The target is a histidine phosphatase family protein from Rhizobium, and the sequence below may be only one domain of it. Enzymes of this family are named for a histidine that takes part in catalysis.

Target sequence: MRKFVLIRHAAPEIRPELSSRHWGLSEEGKLAASALGLRLMRFGLGELVASPEPKALSTANTIGGHLGLPVRVDDRLREHSRSAVGFLSKPNFENGICQIFSHPGEIVFGDESADMVFSRIAGAIADAEASNQGSVGFVTHGTAMTIYLSRVTGMDHPMEFWRSLAMPLAVVLQDRSIVETIK

The binder is a minibinder of 67 residues, built largely from strands.

Starting design: MIKKDGGIALYKAKVFLEDKSGNRKEVIAYISSEGFVLFEDIDDSEFDDTSFRLVLDEDGNIVFVIE

Backbone model:
């Protein structure tokens, strides 16, 4: 079966004057995205599909530049929607994230349930695979990625997976299983 | 300026913390791209059920407004 790759964006530059969804990549993030891109060469990706958020799109453009790949945008790859929540203390924030995983059918934190996020991410992946002959890389975000992967793989501890994600990171999937993680 | 907390980048900055009465104190904050903040020398338990609005004031200072 054809492999595909989920990619978490690289480290953003914090711009307090902007909503965090508009933050671009830091210089360290650009370098890390380049390094990740070189490690993805062997997978024969034909296309990158990216979240529209600048940090994700910049990650995708950096990788695509190195691999000679086209990059297109799919809004369904955006992060779990929670901008109206504002900033929280770390414990309150992590509790909110944990509630998303524990109550997947309910809107318990922010504006989306885990089921809603899963549905839109799965739709974007399915559509891209139907329209492409090669393997596709999808550039998205930590919470969105964890929701998708935990559902597909039947993961026992999505909160621990979420905490362990690197920035950036690529996860290679085949047959509903993680077959490789690349940092 | 950037510190990691697991897989999360933290931006260290000198900020103001503003209470509901408009009183400000200057503190060191570690600001995450994910939507959380840590304040140096302040116990997180002081912020039970608290959210913060992040703004820039007219002088360009970063302000966390308690809501």
């Amino acid at each position: 079966m054809r492999k595909f790759v989920l990619i978490r964006h690289a480290a953003p530059e914090i711009r307090p004057e902007l909503s965090s969804r508009h933050w671009g990549l830091s210089e360290e993030g650009k370098l890390a995205a380049s390094a990740l891109g070189l490690r993805l060469m062997r997978f024969g990706l034909g296309e990158l599909v990216a979240s529209p958020e600048p940090k994700a799109l910049s990650t995708a453009n950096t990788i695509g530049g190195h691999l000679g790949l086209p990059v297109r945008v799919d809004d369904r790859l955006r992060e779990h929607s929670r901008s109206a929540v504002g900033f929280l203390s770390k414990p309150n924030f992590e509790n909110g994230i944990c509630q998303i995983f524990s109550h997947p059918g309910e809107i318990v934190f922010g504006d989306e349930s885990a089921d809603m996020v899963f549905s839109r991410i799965a739709g974007a992946i399915a559509d891209a695979e139907a329209s492409n002959q090669g393997s596709v890389g999808f550039v998205t975000h930590g919470t969105a990625m964890t929701i998708y992967l935990s559902r597909v793989t039947g993961m026992d501890h999505p909160m621990e997976f979420w905490r362990s994600l690197a920035m950036p990171l690529a996860v290679v999937l085949q047959d509903r299983s993680i077959v490789e993680t690349i940092k | 300026m950037i510190k990691k907390d697991g897989g999360i980048a933290l931006y260290k900055a000198k900020v103001f913390l503003e209470d509901k009465s408009g009183n400000r104190k200057e503190v060191i904050a570690y600001i995450s791209s994910e939507g959380f903040v840590l304040f140096e020398d302040i116990d997180d338990s002081e912020f039970d059920d608290t959210s913060f609005r992040l703004v820039l004031d007219e002088d360009g200072n970063i302000v966390f407004v308690i809501e």

No laboratory data enter this review: the structures, and every judgement about binding, are computed predictions.

The site on the target has three parts. One is a strand, Phe87 to Ser89, that runs into a helix carrying Lys90, Asn92, Phe93 and Glu94. The second is a pair of loops, one around Ala11 to Glu17 and the other including Glu79 and Arg82. The third is the stretch from Leu165 to Met167. The surface is therefore mixed, with greasy patches beside charges of both signs.

In the starting model, binder Gly35 and Val37 pair through their backbones with target Leu88, and binder Phe52 pairs the same way with Phe87. Binder Phe36 lies against Lys90 and Phe93. Binder Glu34 forms salt bridges with Arg8 and Arg82 but also sits near the like charge of Glu79. Binder Asp5 forms a salt bridge with Lys90. Binder Leu54, Leu56 and Ile62 cover Pro16.

Each variant below is compared with the template, meaning the best design so far.

## A9P

The first swap replaces binder Ala9, in strand 2, with proline. In the template, this small side chain only grazes target Ala11.

The variant is predicted to improve binding, and it becomes the new template. Pro9 now rests against target Met167, a contact that Ala9 does not make. A likely reason is that proline offers a larger nonpolar surface to the greasy methionine.

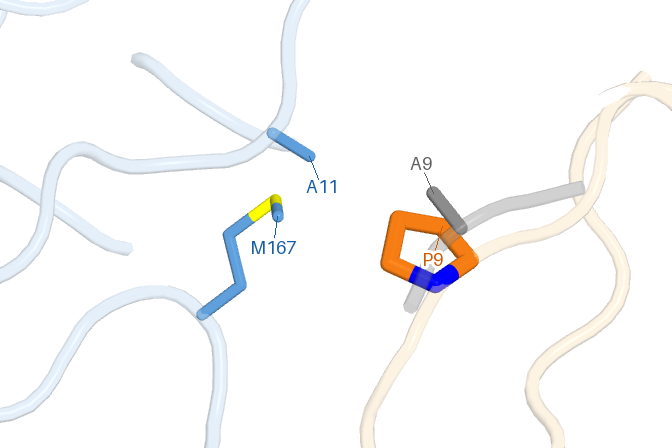
Binder A9P with target Ala11 and Met167; the old side chain is gray, the new one orange and the target residues blue. In every panel, a dashed line is a polar contact in that particular model; the text counts only contacts that most of the models share.

## I8A

Next door in strand 2, binder Ile8 is swapped for alanine. With Pro9 in place, Ile8 has only a marginal contact with target Leu165, so a fairly large greasy side chain is doing little there.

Binding is again predicted to improve, and the template now carries I8A/A9P. Ala8 sits against target Met167. The smaller side chain may simply fit this spot better, though one new contact is thin evidence for that.

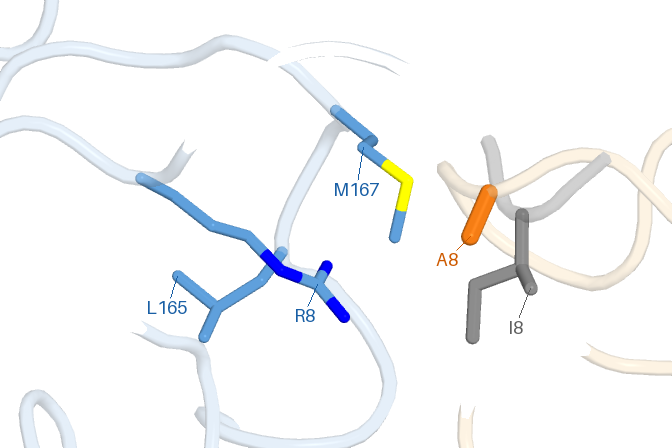
Binder I8A, shown with target Arg8, Leu165 and Met167.

## L38E

This swap moves to strand 4, where binder Leu38 becomes glutamate. The leucine lies along target Lys90, placing a purely nonpolar side chain beside a positive charge.

The variant is predicted to improve binding, and L38E joins the template, which now reads I8A/A9P/L38E. Glu38 keeps the contact with Lys90, although the model shows no defined salt bridge between them. A polar side chain probably suits the surroundings of a charged lysine better than a greasy one.

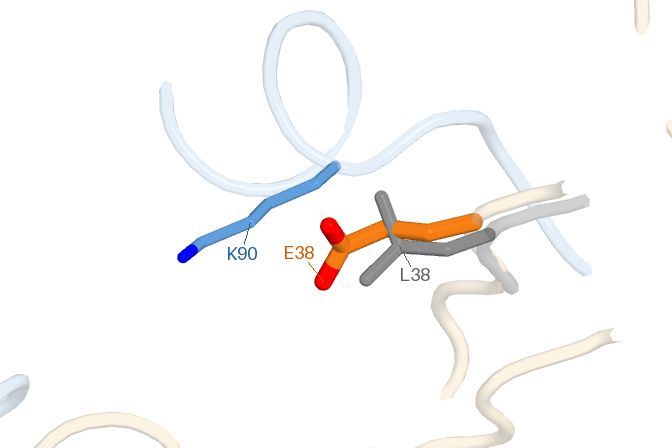
Binder L38E beside target Lys90.

## F36L

Binder Phe36, also in strand 4, is swapped for leucine. The phenylalanine touches target Lys90 and Phe93, so the variant exchanges an aromatic ring for a branched nonpolar side chain at the start of the target's helix.

This swap is predicted to impair binding severely, and the template stays as it was. Leu36 still reaches both Lys90 and Phe93. Elsewhere, binder Ala8 loses Met167, Tyr11 loses its hydrogen bond to the backbone of Pro12, and Phe52 loses its packing on Leu88. The missing aromatic ring is a plausible cause, since greasiness alone does not rescue the position.

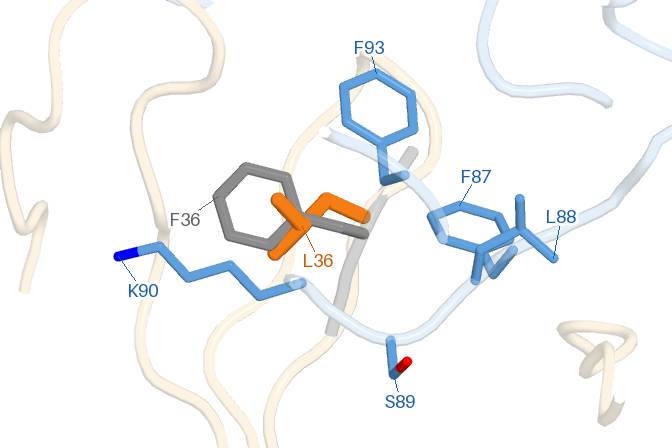
Binder F36L, with target Phe87, Leu88, Ser89, Lys90 and Phe93 drawn.

## S32Y

In strand 3, binder Ser32 is swapped for tyrosine. The serine is small and polar, and it does no more than brush target Phe87.

Binding is predicted to become far worse, so Ser32 remains in the template. Tyr32 has only slight contact with Phe87 and Lys90. Meanwhile binder Asp5 loses its salt bridge with Lys90 and Ala8 loses Met167, while Lys4, Gly7 and Leu10 pick up new contacts. The added bulk may be displacing neighbours that were already well placed.

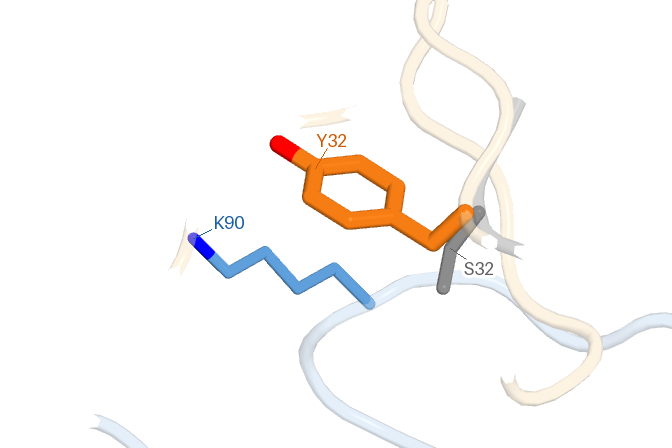
Binder S32Y near target Lys90.

## E34V

Binder Glu34 sits in a loop and is swapped for valine. The glutamate has a busy role: salt bridges with target Arg8 and Arg82, an unfavourable closeness to Glu79, packing on Phe93, and a hydrogen bond from its own backbone to Arg82.

The predicted effect on binding is about neutral, and the template keeps Glu34. Val34 retains the backbone hydrogen bond and the contact with Phe93 but gives up both salt bridges. Losing that attraction may be offset by escaping the repulsion from Glu79.

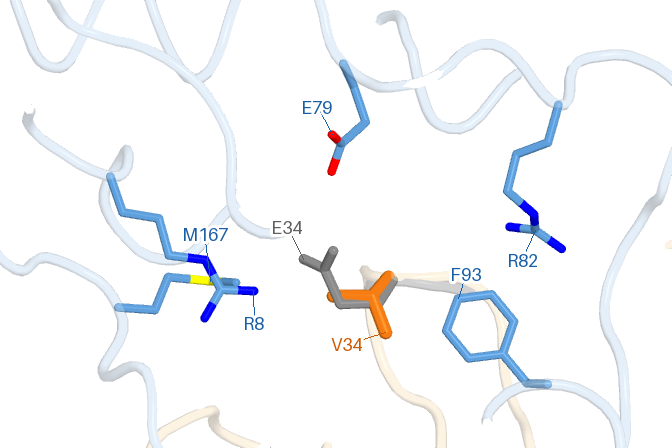
Binder E34V, with target Arg8, Glu79, Arg82, Phe93 and Met167 shown.

## F36G

Position 36 returns, this time with phenylalanine swapped for glycine. This takes away the whole side chain that lies against target Lys90 and Phe93.

The variant is predicted to impair binding, and Phe36 stays. Gly36 is left with faint contacts to Phe87, Leu88, Lys90 and Phe93. Two backbone hydrogen bonds appear nearby, from binder Val37 to Lys90 and from Asp48 to Asn92, but they do not make up the difference. Loss of the aromatic surface is the simplest explanation.

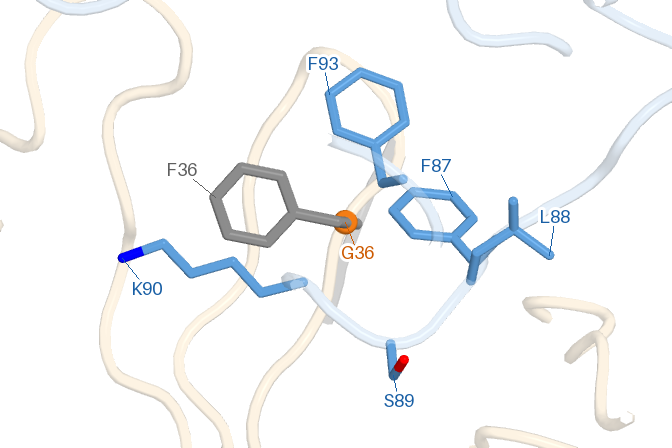
Binder F36G, with target residues Phe87 to Lys90 and Phe93 drawn.

## F52T

Binder Phe52, in strand 5, is swapped for threonine. The phenylalanine covers target Phe87 and Leu88, and its backbone pairs with that of Phe87.

This change is predicted to impair binding, so the template is unchanged. Thr52 keeps the backbone pairing and adds a side-chain hydrogen bond to the backbone of Phe87, but the packing on Phe87 and Leu88 is gone. On this nonpolar patch, the lost greasy surface probably matters more than the gained hydrogen bond. Binder Asp44 and Phe47 also lose contacts with the helix, which may contribute.

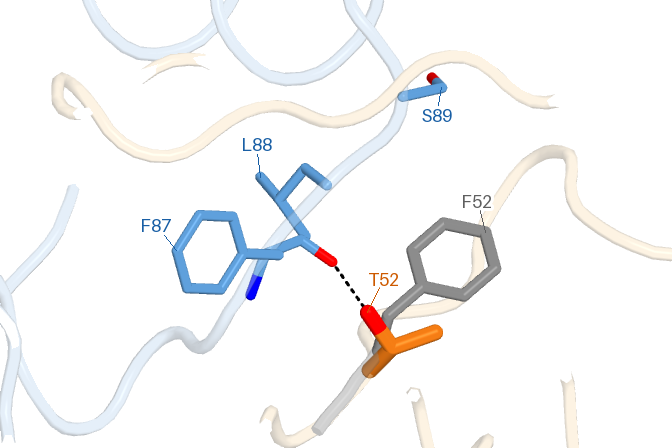
Binder F52T against the target strand, Phe87 to Ser89.

## V55L

Further along strand 5, binder Val55 is swapped for leucine, a slightly larger side chain of the same greasy character. The valine only just reaches target Pro16.

The model predicts no real change in binding, and Val55 is kept. Leu55 has the same marginal contact with Pro16. The extra size seems to find nothing new to touch, which fits a position at the edge of the interface.

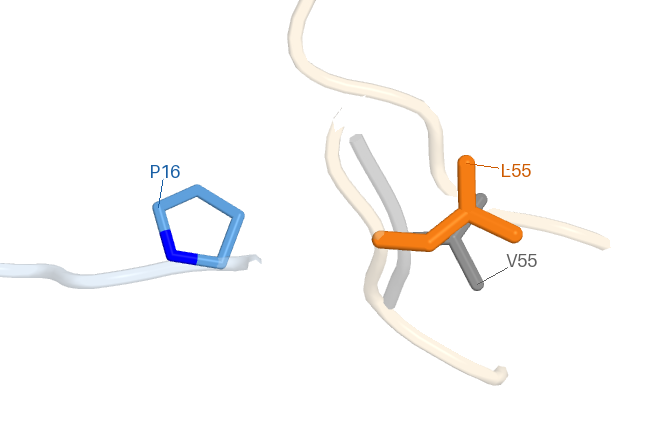
Binder V55L near target Pro16.

## E38H

Binder Glu38, carried in the template since L38E, is swapped for histidine. The glutamate lies against target Lys90.

Predicted binding is about the same, and Glu38 stays in the template. His38 has no steady contact with the target, while binder Asp48 gains a backbone hydrogen bond to Asn92. Histidine is polar too, so what position 38 needs may be polarity more than a negative charge.

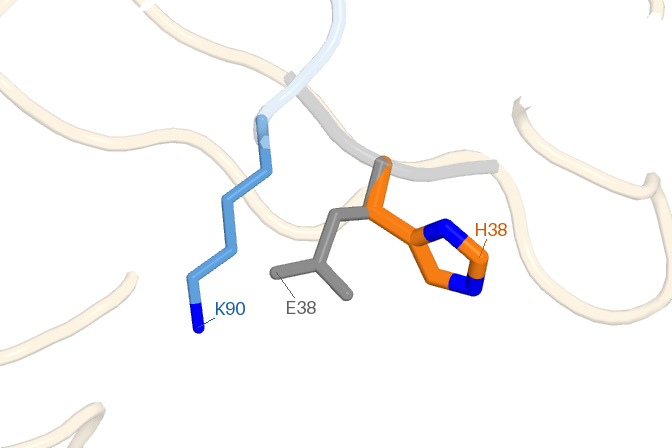
Binder E38H, with target Lys90 drawn.

## V55Q

Position 55 is tried again, with valine swapped for glutamine. This tests a longer, polar side chain where the template has only a slight touch on target Pro16.

Once more, binding is predicted to be essentially unchanged, and the template keeps Val55. Gln55 makes the same slight contact with Pro16. With so little of the side chain engaged, its polarity probably has little to act on.

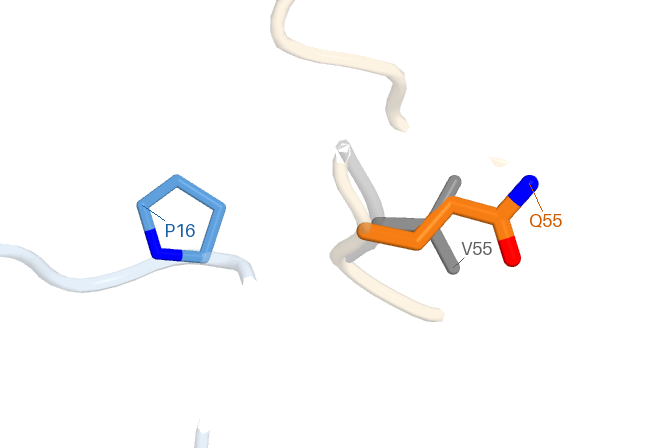
Binder V55Q near target Pro16.

## S32A

Binder Ser32 is now swapped for alanine, which removes its hydroxyl group and keeps the side chain small. The serine's only contact is a faint one with target Phe87.

The variant is predicted to bind about as well as the template, which is retained. Ala32 brushes Phe87 just as lightly. Binder Glu34 loses its salt bridge with Arg82 but also its closeness to Glu79, and Asp5 moves out of range of Glu94. The serine hydroxyl appears to be dispensable here.

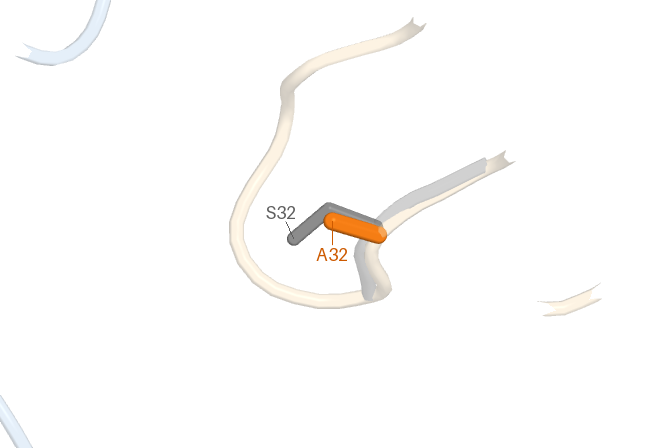
Binder S32A, where no target residue lies close enough to be drawn.

## F36A

Binder Phe36 is swapped for alanine, which leaves a small stub where the ring meets target Lys90 and Phe93.

Binding is predicted to be much worse, and Phe36 stays. Ala36 still touches Phe93 but loses Lys90, despite new backbone hydrogen bonds from binder Gly6 to Arg8 and from Val37 to Lys90. The absent ring again fits the result. Size alone does not, because glycine is predicted to do less harm here than alanine or leucine, and the contacts do not explain that order.

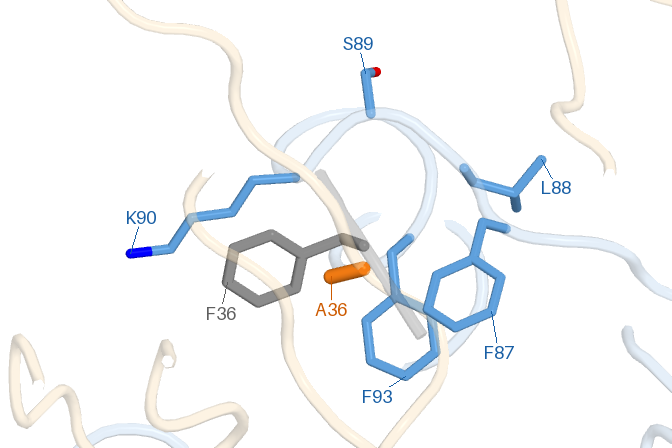
Binder F36A, with target Phe87, Leu88, Ser89, Lys90 and Phe93.

## G35W

Beside it in strand 4, binder Gly35 is swapped for tryptophan. The glycine has no side chain, and its role is backbone pairing with target Leu88.

The swap is predicted to impair binding severely, so the glycine remains. Trp35 keeps the pairing, hydrogen-bonds to Ser20 and packs on Ser20, Val85 and Phe87. The contacts alone therefore do not explain the loss. One possibility is that so large a side chain is costly to fit at this point.

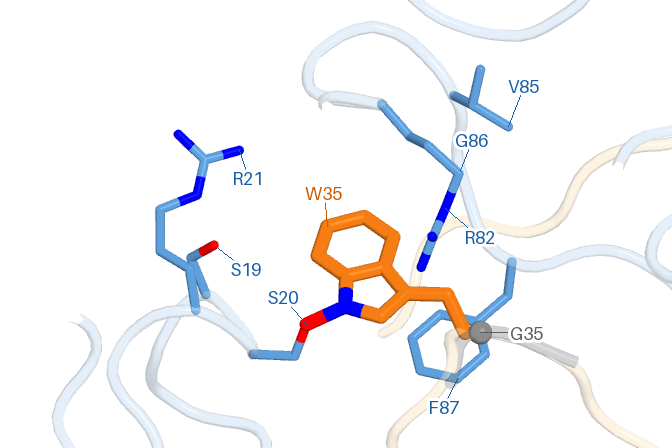
Binder G35W, with target Ser19, Ser20, Arg21, Arg82, Val85, Gly86 and Phe87 drawn.

## L56A

In strand 5, binder Leu56 is swapped for alanine, which trims a greasy side chain that sits on target Pro16.

The predicted result is about even, and the template keeps Leu56. Ala56 still touches Pro16 and also meets Glu17. Since the smaller side chain holds the proline contact, the rest of the leucine may add little.

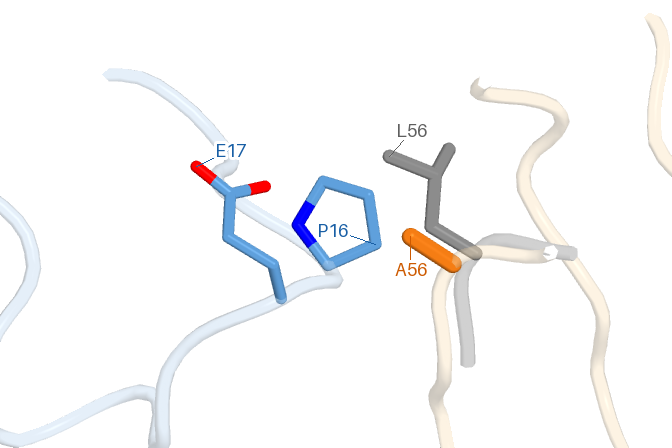
Binder L56A, with target Pro16 and Glu17.

## The final design

The best design is the template carrying I8A/A9P/L38E, and it is predicted to bind far better than the starting design.

Final sequence: MIKKDGGAPLYKAKVFLEDKSGNRKEVIAYISSEGFVEFEDIDDSEFDDTSFRLVLDEDGNIVFVIE

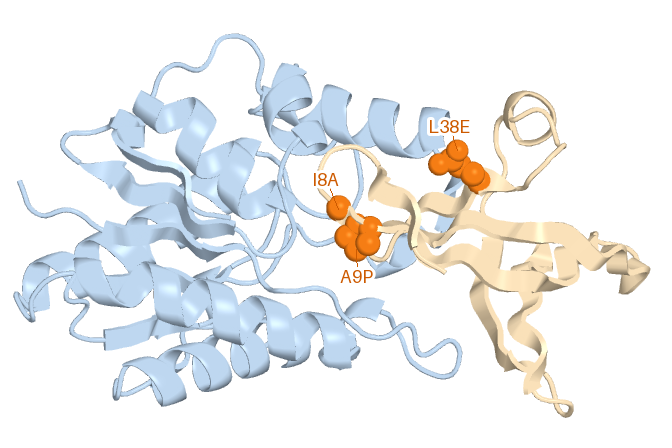
The whole final complex, with the target in pale blue, the binder in pale orange, and the side chains that differ from the start as orange spheres.

## What this target wants from a binder

The predictions favor an aromatic anchor at binder position 36, set against target Lys90 and Phe93; leucine, alanine and glycine are all predicted to be worse. They also favor a broad nonpolar side chain at position 52, over Phe87 and Leu88, where threonine falls short despite an added hydrogen bond.

Beside Met167, alanine at position 8 and proline at position 9 are favored over the original isoleucine and alanine. Near Lys90, position 38 does better with glutamate than with leucine, and histidine does about as well as glutamate, so a polar side chain seems to be the need.

Bulk is the main thing to avoid at positions 32 and 35. Serine and alanine are equally acceptable at 32 while tyrosine is not, and glycine is much preferred to tryptophan at 35, even though tryptophan gains contacts. Positions 34, 55 and 56 tolerate the swaps tried, which makes them reasonable places to adjust other properties. Asp5, Leu54, Ile62 and Phe64 also touch the target but were never varied, so their importance remains open.